# Designing an antibody Fv against a DUF1653 domain-containing protein

This site on a DUF1653 domain-containing protein from Robinsoniella posed a mixed chemical problem. Hydrophobic and aromatic side chains lay among charged ones on its strands, and the neighbouring loops were rich in carboxylates. A binder had to cover the greasy surface while compensating polar groups for the water they lost.

Target sequence: MRGLLSREIEQYGFICHCTEKDEMYYLTTGKTTTLYIIGSAEPHDEYEDEEEFYYTFFKEKRWQENAEIETYADHLDLLQMAERVHKYMANRARYVTTLKNMELRKQQKERMRYDK

Starting binder: VH: DVQLQESGPSLVKPSQTLSLTCSVTGDSSTYSYRSWIRKFPGNRLEYMGYVLNKENTYYNPSLKSRISITRDTSKNQYYLDLNSVTTEDTATYYCANRDLEYWGQGTLVTVSA VL: DIVLTQSPATLSVTPGNSVSLSCRASQSVRPFFHWYQQKSHESPRLLIKYIMVLESGIPSRFRGRGRGTRFRLSINSVETEDFGMYFCQQSEKLPFTFGGGTKLEIK

Predicted structure:
């Protein structure tokens, strides 16, 4: 089933696991990296009998059974999320080598989410 | 596939140290975090802490300075020591990976006089 | 510590019917929110990570969703193997914390 965001991002190869009220998109960009977009239909803040989808965009990168999560955007509506994904995909090729090196350093420290 | 197995005594007297071992098979990585979790009677789960190495450990403040989590890289084993136990420490103890994605079978430890 | 409050404590259901379990967090944990199943005499089993991402091998009748600090686990057409305990868990901050659990039992 296609979701509301599908039309904007399907060109990039995202797979949709979507229902009327819940949308999950993922794209495997390598053996160890998965991009996720998750969203749910939620009552509109101003019009409670109406629903609007809000999305979170993040990456899971695995190295030696460890997962490192990088959140790119949270609580964006449909249009905002489409723009954010387009921006990410436009810059993706420049990041491939750098992200691998940065991810290895983050995993070795194991501190990115839990350090203060 | 990674397999986790908890072992140790099933009965510990109050004021003693509870000592458990997590044995890992199917994983040769030295960069693997291991977590300990316990489940009390009544289904309450408590995260106890993790270890990567002696410079990279975490202990739940609720256990104060009673807890120590260590590893032996040559044996691929991880250890939990909980000092000065009381009957309130009776629980099933589990080891798991850092992100709690896979767990051992658990071992019930009863603290009783 | 981040407190997770699950409700109801017990759900009785006839197989074939659908249920929804609730978990509320004391602060934002998005997307670091997960669901576990624990059957009698078994270890906890990760069902859903990051609010709605099903683990490999988990049937599609399980579904997660969440907004703000409110999260739900739905099971469409409950099967007999689904009875047991369900726990929510957050990994935004250490210590990781769990909800008090919901027991799903046969009606």
């Amino acid at each position: 089933m296609r979701g509301l965001l599908s039309r904007e991002i399907e060109q990039y190869g995202f797979i949709c696991h979507c229902t009327e009220k819940d949308e999950m998109y993922y794209l495997t960009t390598g053996k160890t990296t998965t991009l996720y977009i998750i969203g749910s239909a939620e009552p509109h803040d101003e019009y409670e009998d109406e629903e609007e989808f809000y999305y979170t965009f993040f990456k899971e990168k695995r190295w030696q059974e460890n997962a490192e999560i990088e959140t790119y955007a949270d609580h964006l509506d449909l249009l905002q999320m489409a723009e954010r994904v387009h921006k990410y995909m436009a810059n993706r090729a420049r990041y491939v080598t750098t992200l691998k090196n940065m991810e290895l350093r983050k995993q070795q420290k194991e501190r990115m989410r839990y350090d203060k | 596939d990674v397999q986790l197995q908890e072992s140790g005594p099933s009965l510990v007297k109050p004021s003693q140290t509870l000592s458990l071992t997590c044995s890992v098979t199917g994983d040769s990585s030295t960069y693997s975090y291991r977590s300990w979790i316990r489940k009390f009677p009544g289904n309450r789960l408590e995260y106890m802490g993790y270890v990567l190495n002696k410079e990279n450990t975490y202990y739940n403040p609720s256990l104060k300075s009673r807890i120590s989590i260590t590893r032996d890289t040559s044996k691929n084993q991880y250890y939990l020591d909980l000092n000065s136990v009381t009957t309130e420490d009776t629980a099933t103890y589990y080891c798991a990976n850092r992100d709690l994605e896979y767990w051992g079978q658990g071992t019930l430890v009863t603290v009783s006089a | 510590d981040i407190v997770l409050t699950q409700s109801p404590a017990t759900l009785s259901v006839t197989p074939g019917n659908s249920v929804s379990l609730s978990c509320r967090a004391s602060q934002s944990v998005r997307p670091f929110f997960h669901w576990y199943q624990q059957k009698s005499h078994e270890s906890p089993r990760l069902l859903i990570k990051y609010i709605m991402v099903l683990e490999s091998g988990i049937p599609s009748r399980f579904r997660g969703r969440g907004r703000g600090t409110r999260f739900r686990l739905s099971i469409n057409s409950v099967e007999t193997e689904d009875f047991g305990m369900y726990f929510c868990q957050q990994s935004e901050k250490l210590p990781f914390t769990f909800g008090g659990g919901t027991k799903l039992e046969i009606k």

Every structure and effect described here was computed, not measured. Numbering is sequential along each chain. Binder residues are marked VH or VL, and unmarked residues belong to the target. Each candidate was made from the parent sequence, the best design up to that point.

## The VH loops and the turn around target Glu65

The first candidate was VH Tyr31Glu + VL Ser91Thr. The tyrosine had rested against Trp63 and made a backbone hydrogen bond to Asn66, while the serine had no regular partner. Predicted binding worsened, and the changes were dropped. The glutamate only grazed Gln64, and the threonine stayed out of contact. Losing aromatic packing and adding negative charge near an acidic loop were plausible causes.

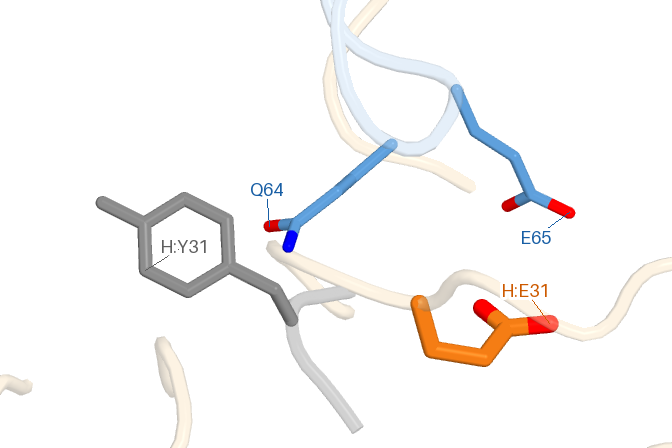
VH Tyr31Glu with target Gln64 and Glu65 in blue, the old side chain in gray (overlaid on the new pose) and the new one in orange. The close-ups each come from a single predicted structure, whose polar contacts are dashed; a bond that most other predictions lack is treated as absent in the text.

In VH Ser32Ala + VH Asp99Glu + VL Leu54Pro, the serine had hydrogen-bonded to Glu65, the aspartate had skimmed Ala67, and the leucine had no lasting contact. The changes made the modelled binder stickier, and this became the parent sequence. The alanine packed against Glu65, the glutamate lay along Asn66 and Ala67 and bonded to the latter's backbone, and the proline brushed Met24. VH Tyr33 also gained a backbone hydrogen bond to Asn66. A closer overall fit to the turn may have helped, though no single change could be credited.

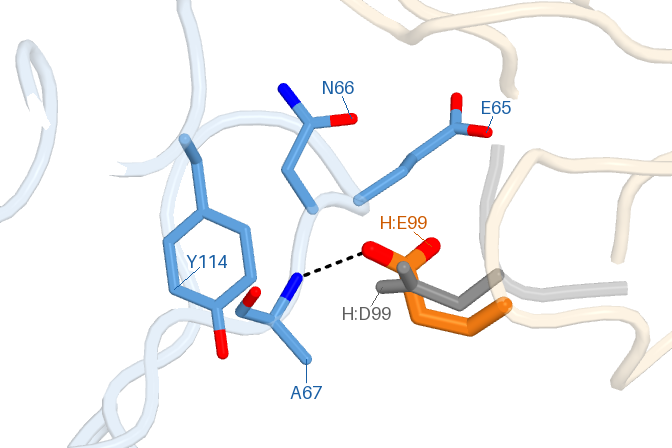
VH Asp99Glu with target Glu65, Asn66, Ala67 and Tyr114.

VH Ser29Gly + VH Tyr33His + VH Tyr102Ser replaced three hydrogen-bonding residues: the first had engaged Gln64 and Glu65, the second Asn66, and the third Glu65. Checked in silico, it looked like a downgrade and was set aside. Histidine still bonded to Asn66, but glycine scarcely reached Gln64, the new serine had no steady partner, and VL Tyr50 came away from Tyr36. A thinner polar network around the turn probably contributed.

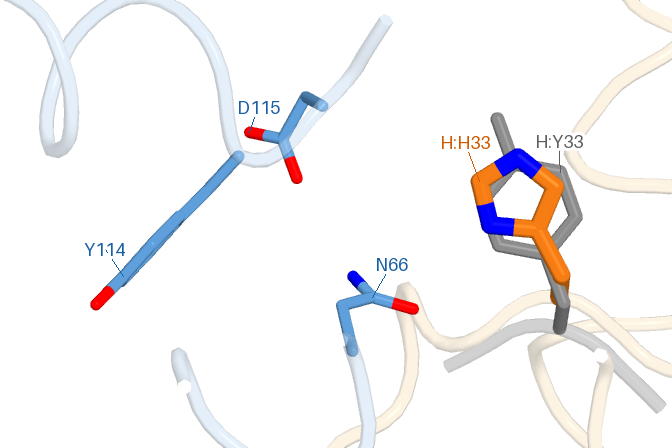
VH Tyr33His with target Asn66, Tyr114 and Asp115.

## VL and the target's strands

VH Asn97Phe + VL Arg30Phe replaced an asparagine at the fringe of Glu65 and an arginine that had hydrogen-bonded to Thr56 and formed a salt bridge with Asp74. With both changes, affinity was expected to fall steeply, so the parent sequence stood. No reliable pose emerged from which to read contacts. Phenylalanine could supply neither of the arginine's polar interactions, but the added bulk in VH might also have mattered.

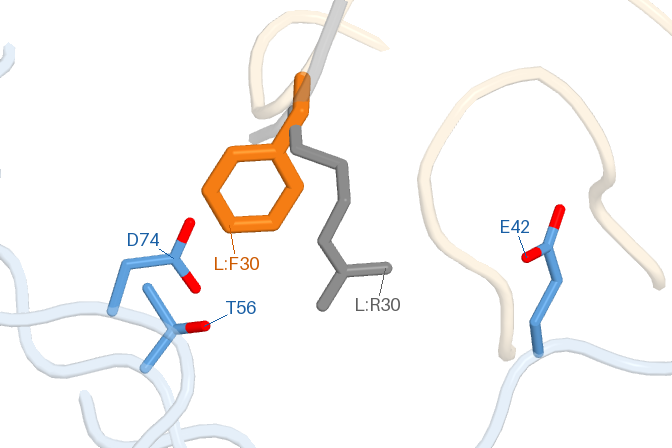
VL Arg30Phe with target Glu42, Thr56 and Asp74.

Next came VL Lys49His + VL Met52Asn. The framework lysine had paired with Glu60, close to the like charge of Arg62, and the methionine had packed against Asp22, Glu23 and Ile38. Prediction placed this candidate far below the parent sequence, and it was discarded. Its pose was uncertain. A mostly neutral histidine would be a poor substitute in a salt bridge, and asparagine would offer Ile38 less nonpolar surface, but both explanations remained conjecture.

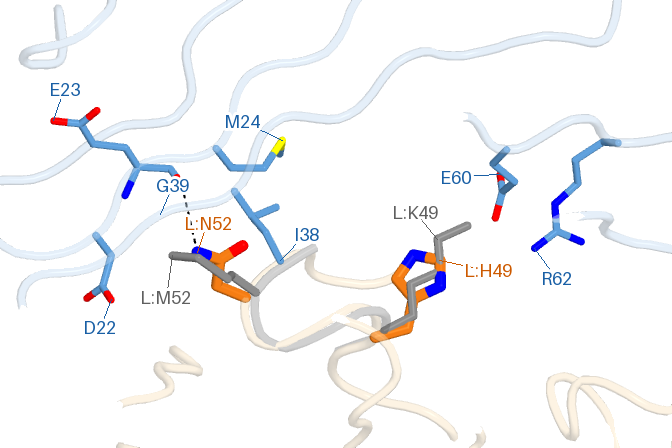
VL Lys49His + VL Met52Asn with target residues including Asp22, Ile38, Glu60 and Arg62.

VH Tyr33Phe + VL Phe32Tyr + VL Val53Leu altered residues that had touched, respectively, Asn66, Ile69, and the pair Met24 and Tyr36. Computed binding worsened greatly, and none was kept. All three retained those contacts, while the new tyrosine bonded to Thr71 and the leucine reached Ile38. However, VL Lys49 lost its bridge to Glu60, and VL Tyr50 left Tyr36. The larger VL side chains may have gained their contacts by displacing more valuable ones.

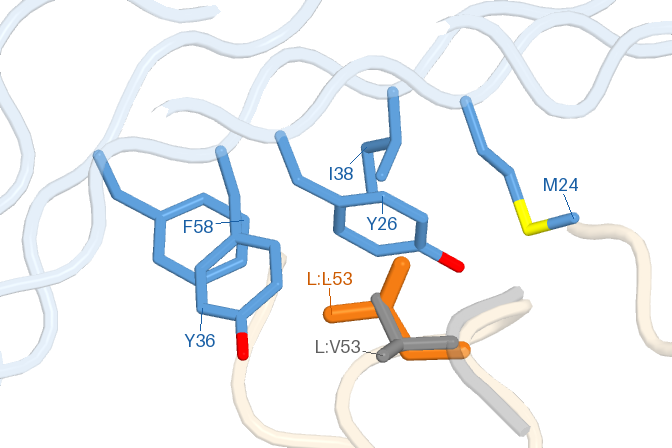
VL Val53Leu with target Met24, Tyr26, Tyr36, Ile38 and Phe58.

## The stretch from target Gln64 to Ile69

VH Asp27Tyr + VH Ser28Asn changed two residues that had only grazed Glu65. The pair left the modelled binder about as sticky as before and was not adopted. The tyrosine hydrogen-bonded to Gln64, the asparagine stayed peripheral, and VH Arg98 settled against Asn66. Meanwhile VH Ala32 lost its packing on Glu65, and VH Tyr33 its backbone bond to Asn66. Gains and losses apparently cancelled.

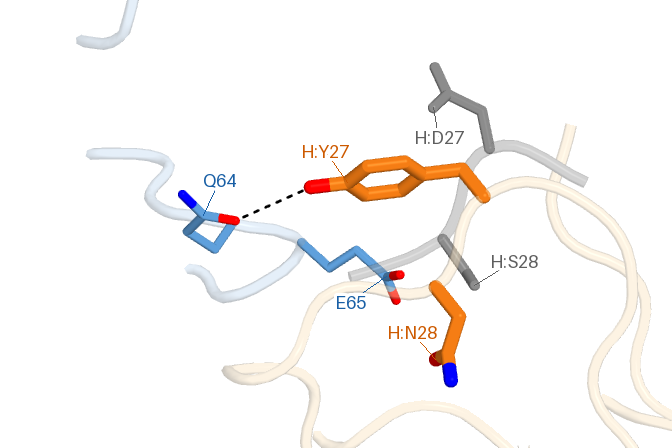
VH Asp27Tyr + VH Ser28Asn with target Gln64 and Glu65.

VH Tyr33Lys + VL Tyr50Asn exchanged two tyrosines. The first had contacted Asn66, while the second had spanned Tyr36, Phe58, Glu60 and Ile69 and hydrogen-bonded to Glu60. In silico, this looked like a downgrade, and the parent sequence stayed. The lysine hardly met Asn66, and the asparagine kept only Phe58. VL Pro54 gained packing on Met24, but VH Arg98 lost its bond to Ala67. A small amide probably could not cover the patch that the VL ring had occupied.

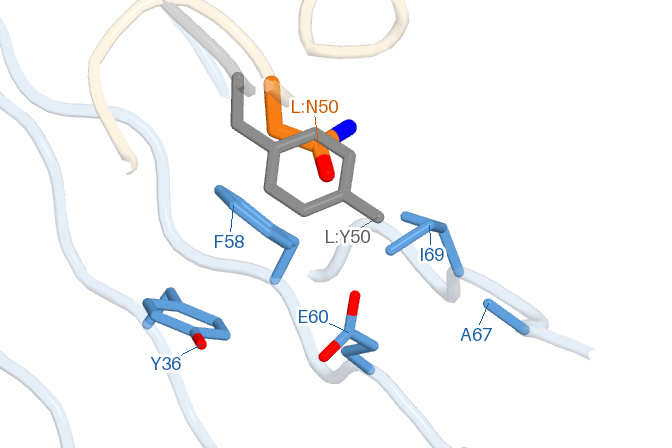
VL Tyr50Asn with target Tyr36, Phe58, Glu60, Ala67 and Ile69.

In VH Arg98Ser + VL Lys49Leu, the arginine had bonded to the Ala67 backbone and the lysine had bridged to Glu60. A binder carrying both was predicted to lose much of its affinity, so neither went forward. The serine found hydrogen bonds to Asn66 and the Glu65 backbone, but the leucine merely brushed Glu60 and Arg62. VL Tyr50 also lost Tyr36, and VL Arg65 its salt bridge to Asp22. Any relief from repulsion by Arg62 seemed outweighed by removing two positive charges at an acidic site.

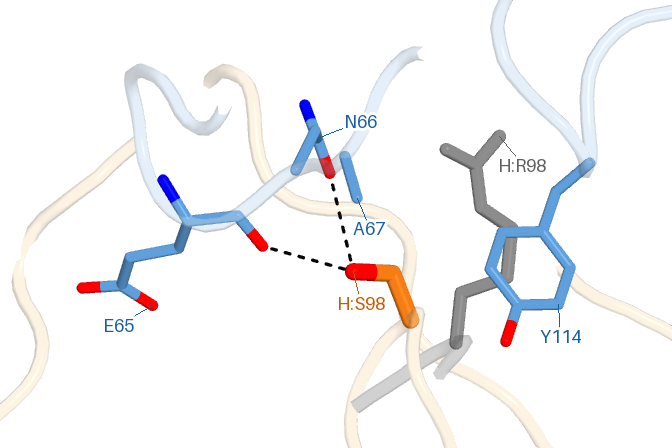
VH Arg98Ser with target Glu65, Asn66, Ala67 and Tyr114.

VH Glu99Leu + VL Phe32Val replaced the glutamate lying along Asn66 and Ala67 and the ring resting on Ile69. The calculation put it roughly level with the parent sequence, which was retained. Leucine still packed against Ala67, and valine against Ile69. Hydrogen bonds to Ala67 from VH positions 98 and 99 disappeared, while VH Ser28 gained one to Glu65. Preserved packing and that new bond may have sufficed.

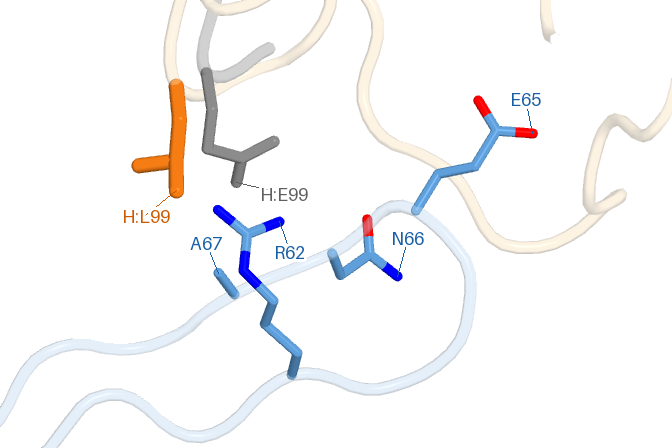
VH Glu99Leu with target Arg62, Glu65, Asn66 and Ala67.

## Around target Glu65 and Asp74

In VH Ser28Gly + VH Arg34Ser, both original residues had faced Glu65, the serine loosely and the arginine through a salt bridge. Predicted binding worsened sharply, and the candidate was dropped. The complex could not be placed with confidence. Leaving Glu65 without its countercharge was a reasonable suspect, although glycine could also have loosened the loop.

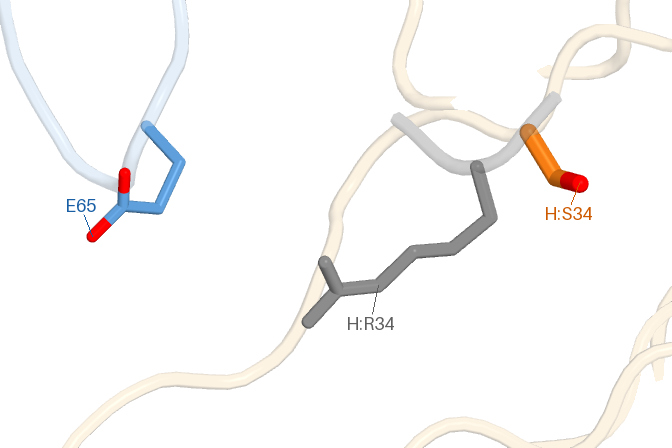
VH Arg34Ser with target Glu65.

VH Ala32Tyr + VL Arg30Tyr changed the alanine against Glu65 and the arginine that held Thr56 and Asp74. It rendered the modelled binder far less sticky and was rejected. The VH tyrosine engaged Gln64 and Asn66, while the VL tyrosine bonded to Thr56 and touched Ile38 and Asp74. Other gains included a bridge from VL Arg67 to Asp74, but VH Tyr31 lost Gln64, VH Tyr33 its bond to Asn66, and VL Pro31 its packing on Phe58. The rings may have disturbed their neighbours, and tyrosine lacked the arginine's charge.

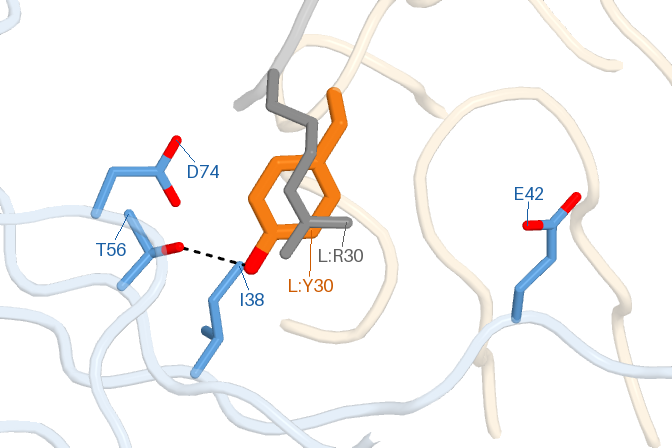
VL Arg30Tyr with target Ile38, Glu42, Thr56 and Asp74.

VH Tyr33Asn + VH Arg98Val altered the partners of Asn66 and the Ala67 backbone, respectively. The computational check suggested a large downgrade, leaving the parent sequence in place. Asparagine kept the backbone bond to Asn66 and added another, but valine made no stable contact. Despite new contacts from VH Ser28 and VL Arg67, VH Tyr31 came off Gln64 and VH Glu99 off Asn66. The arginine's charge or reach may have mattered more than its hydrogen bond, which had vanished earlier without evident cost.

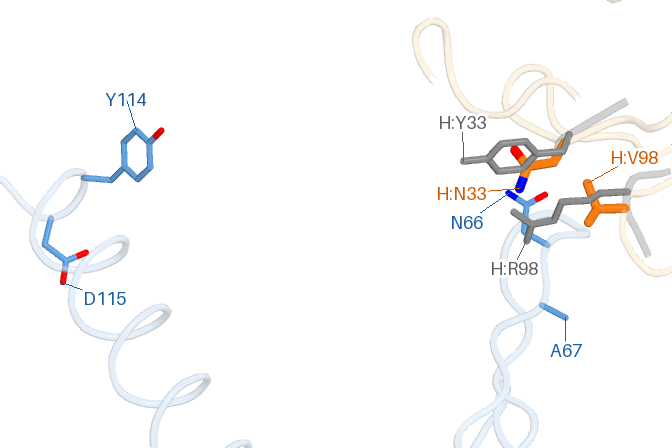
VH Tyr33Asn + VH Arg98Val with target Asn66, Ala67, Tyr114 and Asp115.

VL Arg30Lys + VL Leu94Glu replaced the arginine at Thr56 and Asp74, along with a leucine that had no regular target contact. With this pair, affinity was expected to rise, and it became the parent sequence. Lysine gave up the Thr56 bond but packed against Asp74 and kept the salt bridge, while the glutamate stayed out of contact. Beside the aromatic substitutions, this suggested that positive charge suited the position, though the contacts did not clearly explain the gain.

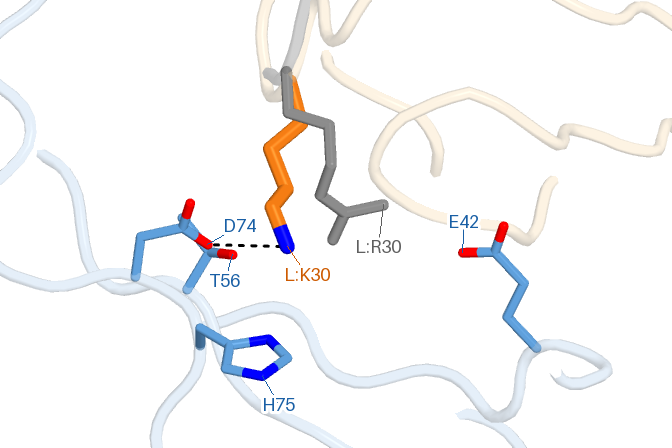
VL Arg30Lys with target Glu42, Thr56, Asp74 and His75.

In VH Ser28Ala + VH Tyr33Leu, the serine had skimmed Glu65, and the tyrosine had met Asn66 through packing and a backbone bond. Prediction ranked the candidate about even with the parent sequence, and it was not carried forward. Both new residues reproduced the old contacts. The ring thus appeared dispensable, so earlier losses involving VH Tyr33 may have come from the accompanying changes.

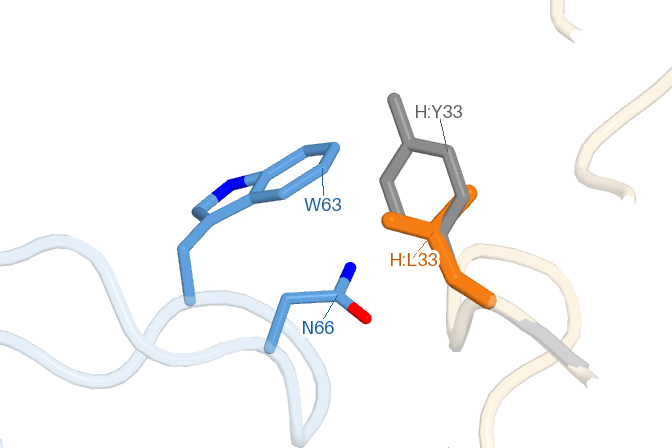
VH Tyr33Leu with target Trp63 and Asn66.

## CDR-L2 and the patch around target Ile38

VL Phe33Leu + VL Ile51Thr changed a phenylalanine with no steady target contact and an isoleucine that had leaned on Ile38. Computed binding improved, making this the parent sequence. Neither new residue held a contact, yet VL Pro31 gained packing on Ile38 and Thr56, and VH Arg98 formed a salt bridge with Glu68. The benefit was probably indirect, with smaller side chains letting the loops settle differently.

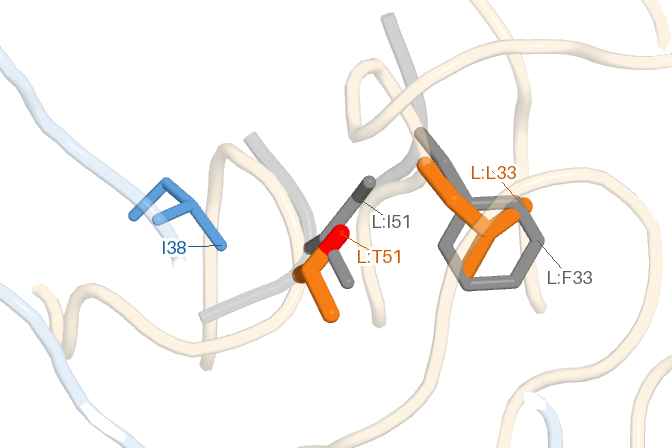
VL Phe33Leu + VL Ile51Thr with target Ile38.

In VH Leu52Ile + VL Tyr50Lys + VL Val53Thr, the leucine had no regular partner, the tyrosine had covered Tyr36, Phe58, Glu60 and Ile69, and the valine had touched Met24 and Tyr36. The changes made the binder far less sticky in the prediction and were discarded. No dependable pose was found. Placing two polar side chains over a largely hydrophobic patch was the likeliest cause.

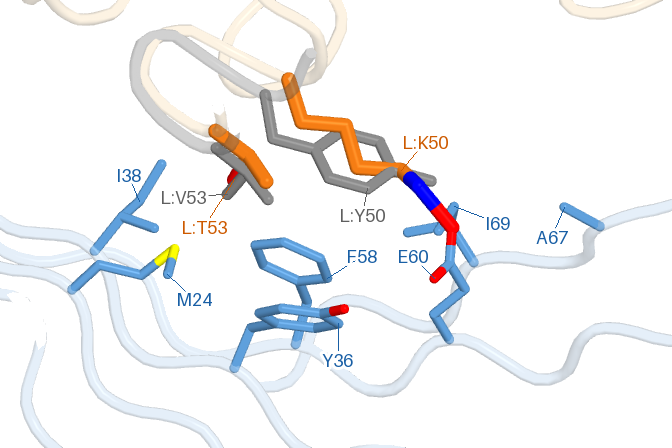
VL Tyr50Lys + VL Val53Thr with target residues including Met24, Tyr36, Phe58, Glu60 and Ile69.

## The whole interface

The best design carried VH Ser32Ala + VH Asp99Glu + VL Arg30Lys + VL Phe33Leu + VL Ile51Thr + VL Leu54Pro + VL Leu94Glu. It was predicted to bind far better than the starting Fv, with a confidently modelled interface.

Final binder: VH: DVQLQESGPSLVKPSQTLSLTCSVTGDSSTYAYRSWIRKFPGNRLEYMGYVLNKENTYYNPSLKSRISITRDTSKNQYYLDLNSVTTEDTATYYCANRELEYWGQGTLVTVSA VL: DIVLTQSPATLSVTPGNSVSLSCRASQSVKPFLHWYQQKSHESPRLLIKYTMVPESGIPSRFRGRGRGTRFRLSINSVETEDFGMYFCQQSEKEPFTFGGGTKLEIK

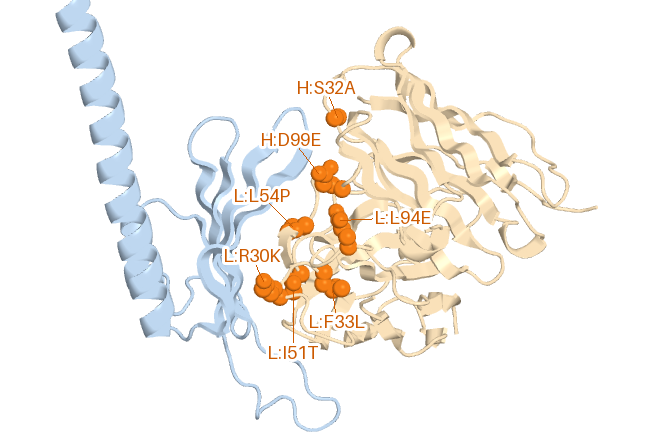
The final complex, with the target pale blue, the binder pale orange and side chains that differ from the start as orange spheres.

The predictions favored a nonpolar centre, with aromatic VL Tyr50 across Tyr36, Phe58 and Ile69 and hydrogen-bonded to Glu60. VL Pro31, VL Phe32, VL Met52 and VL Val53 supplied hydrophobic packing around it.

They also favored positive side chains facing the target's acids: VH Arg34 at Glu65, VH Arg98 at Glu68, VL Lys49 at Glu60 and VL Lys30 beside Asp74. In the final model, VL Lys30 only packed against Asp74, and the salt bridge came from VL Arg67. That arginine belonged to an untested framework stretch that also met Asp22 and the loop around Glu42.

At the turn, the preferred design combined aromatic VH Tyr31 on Trp63, small VH Ala32, and hydrogen bonds from VH Ser29 and VH Tyr102. VH positions 27, 28, 33 and 99 and VL position 32 tolerated some substitutions.

Because changes always came in groups, these preferences remained inferences. Taken together, the predictions argued against removing the positive charges, putting polar residues in place of VL Tyr50, or adding bulk that won new contacts at the expense of established ones.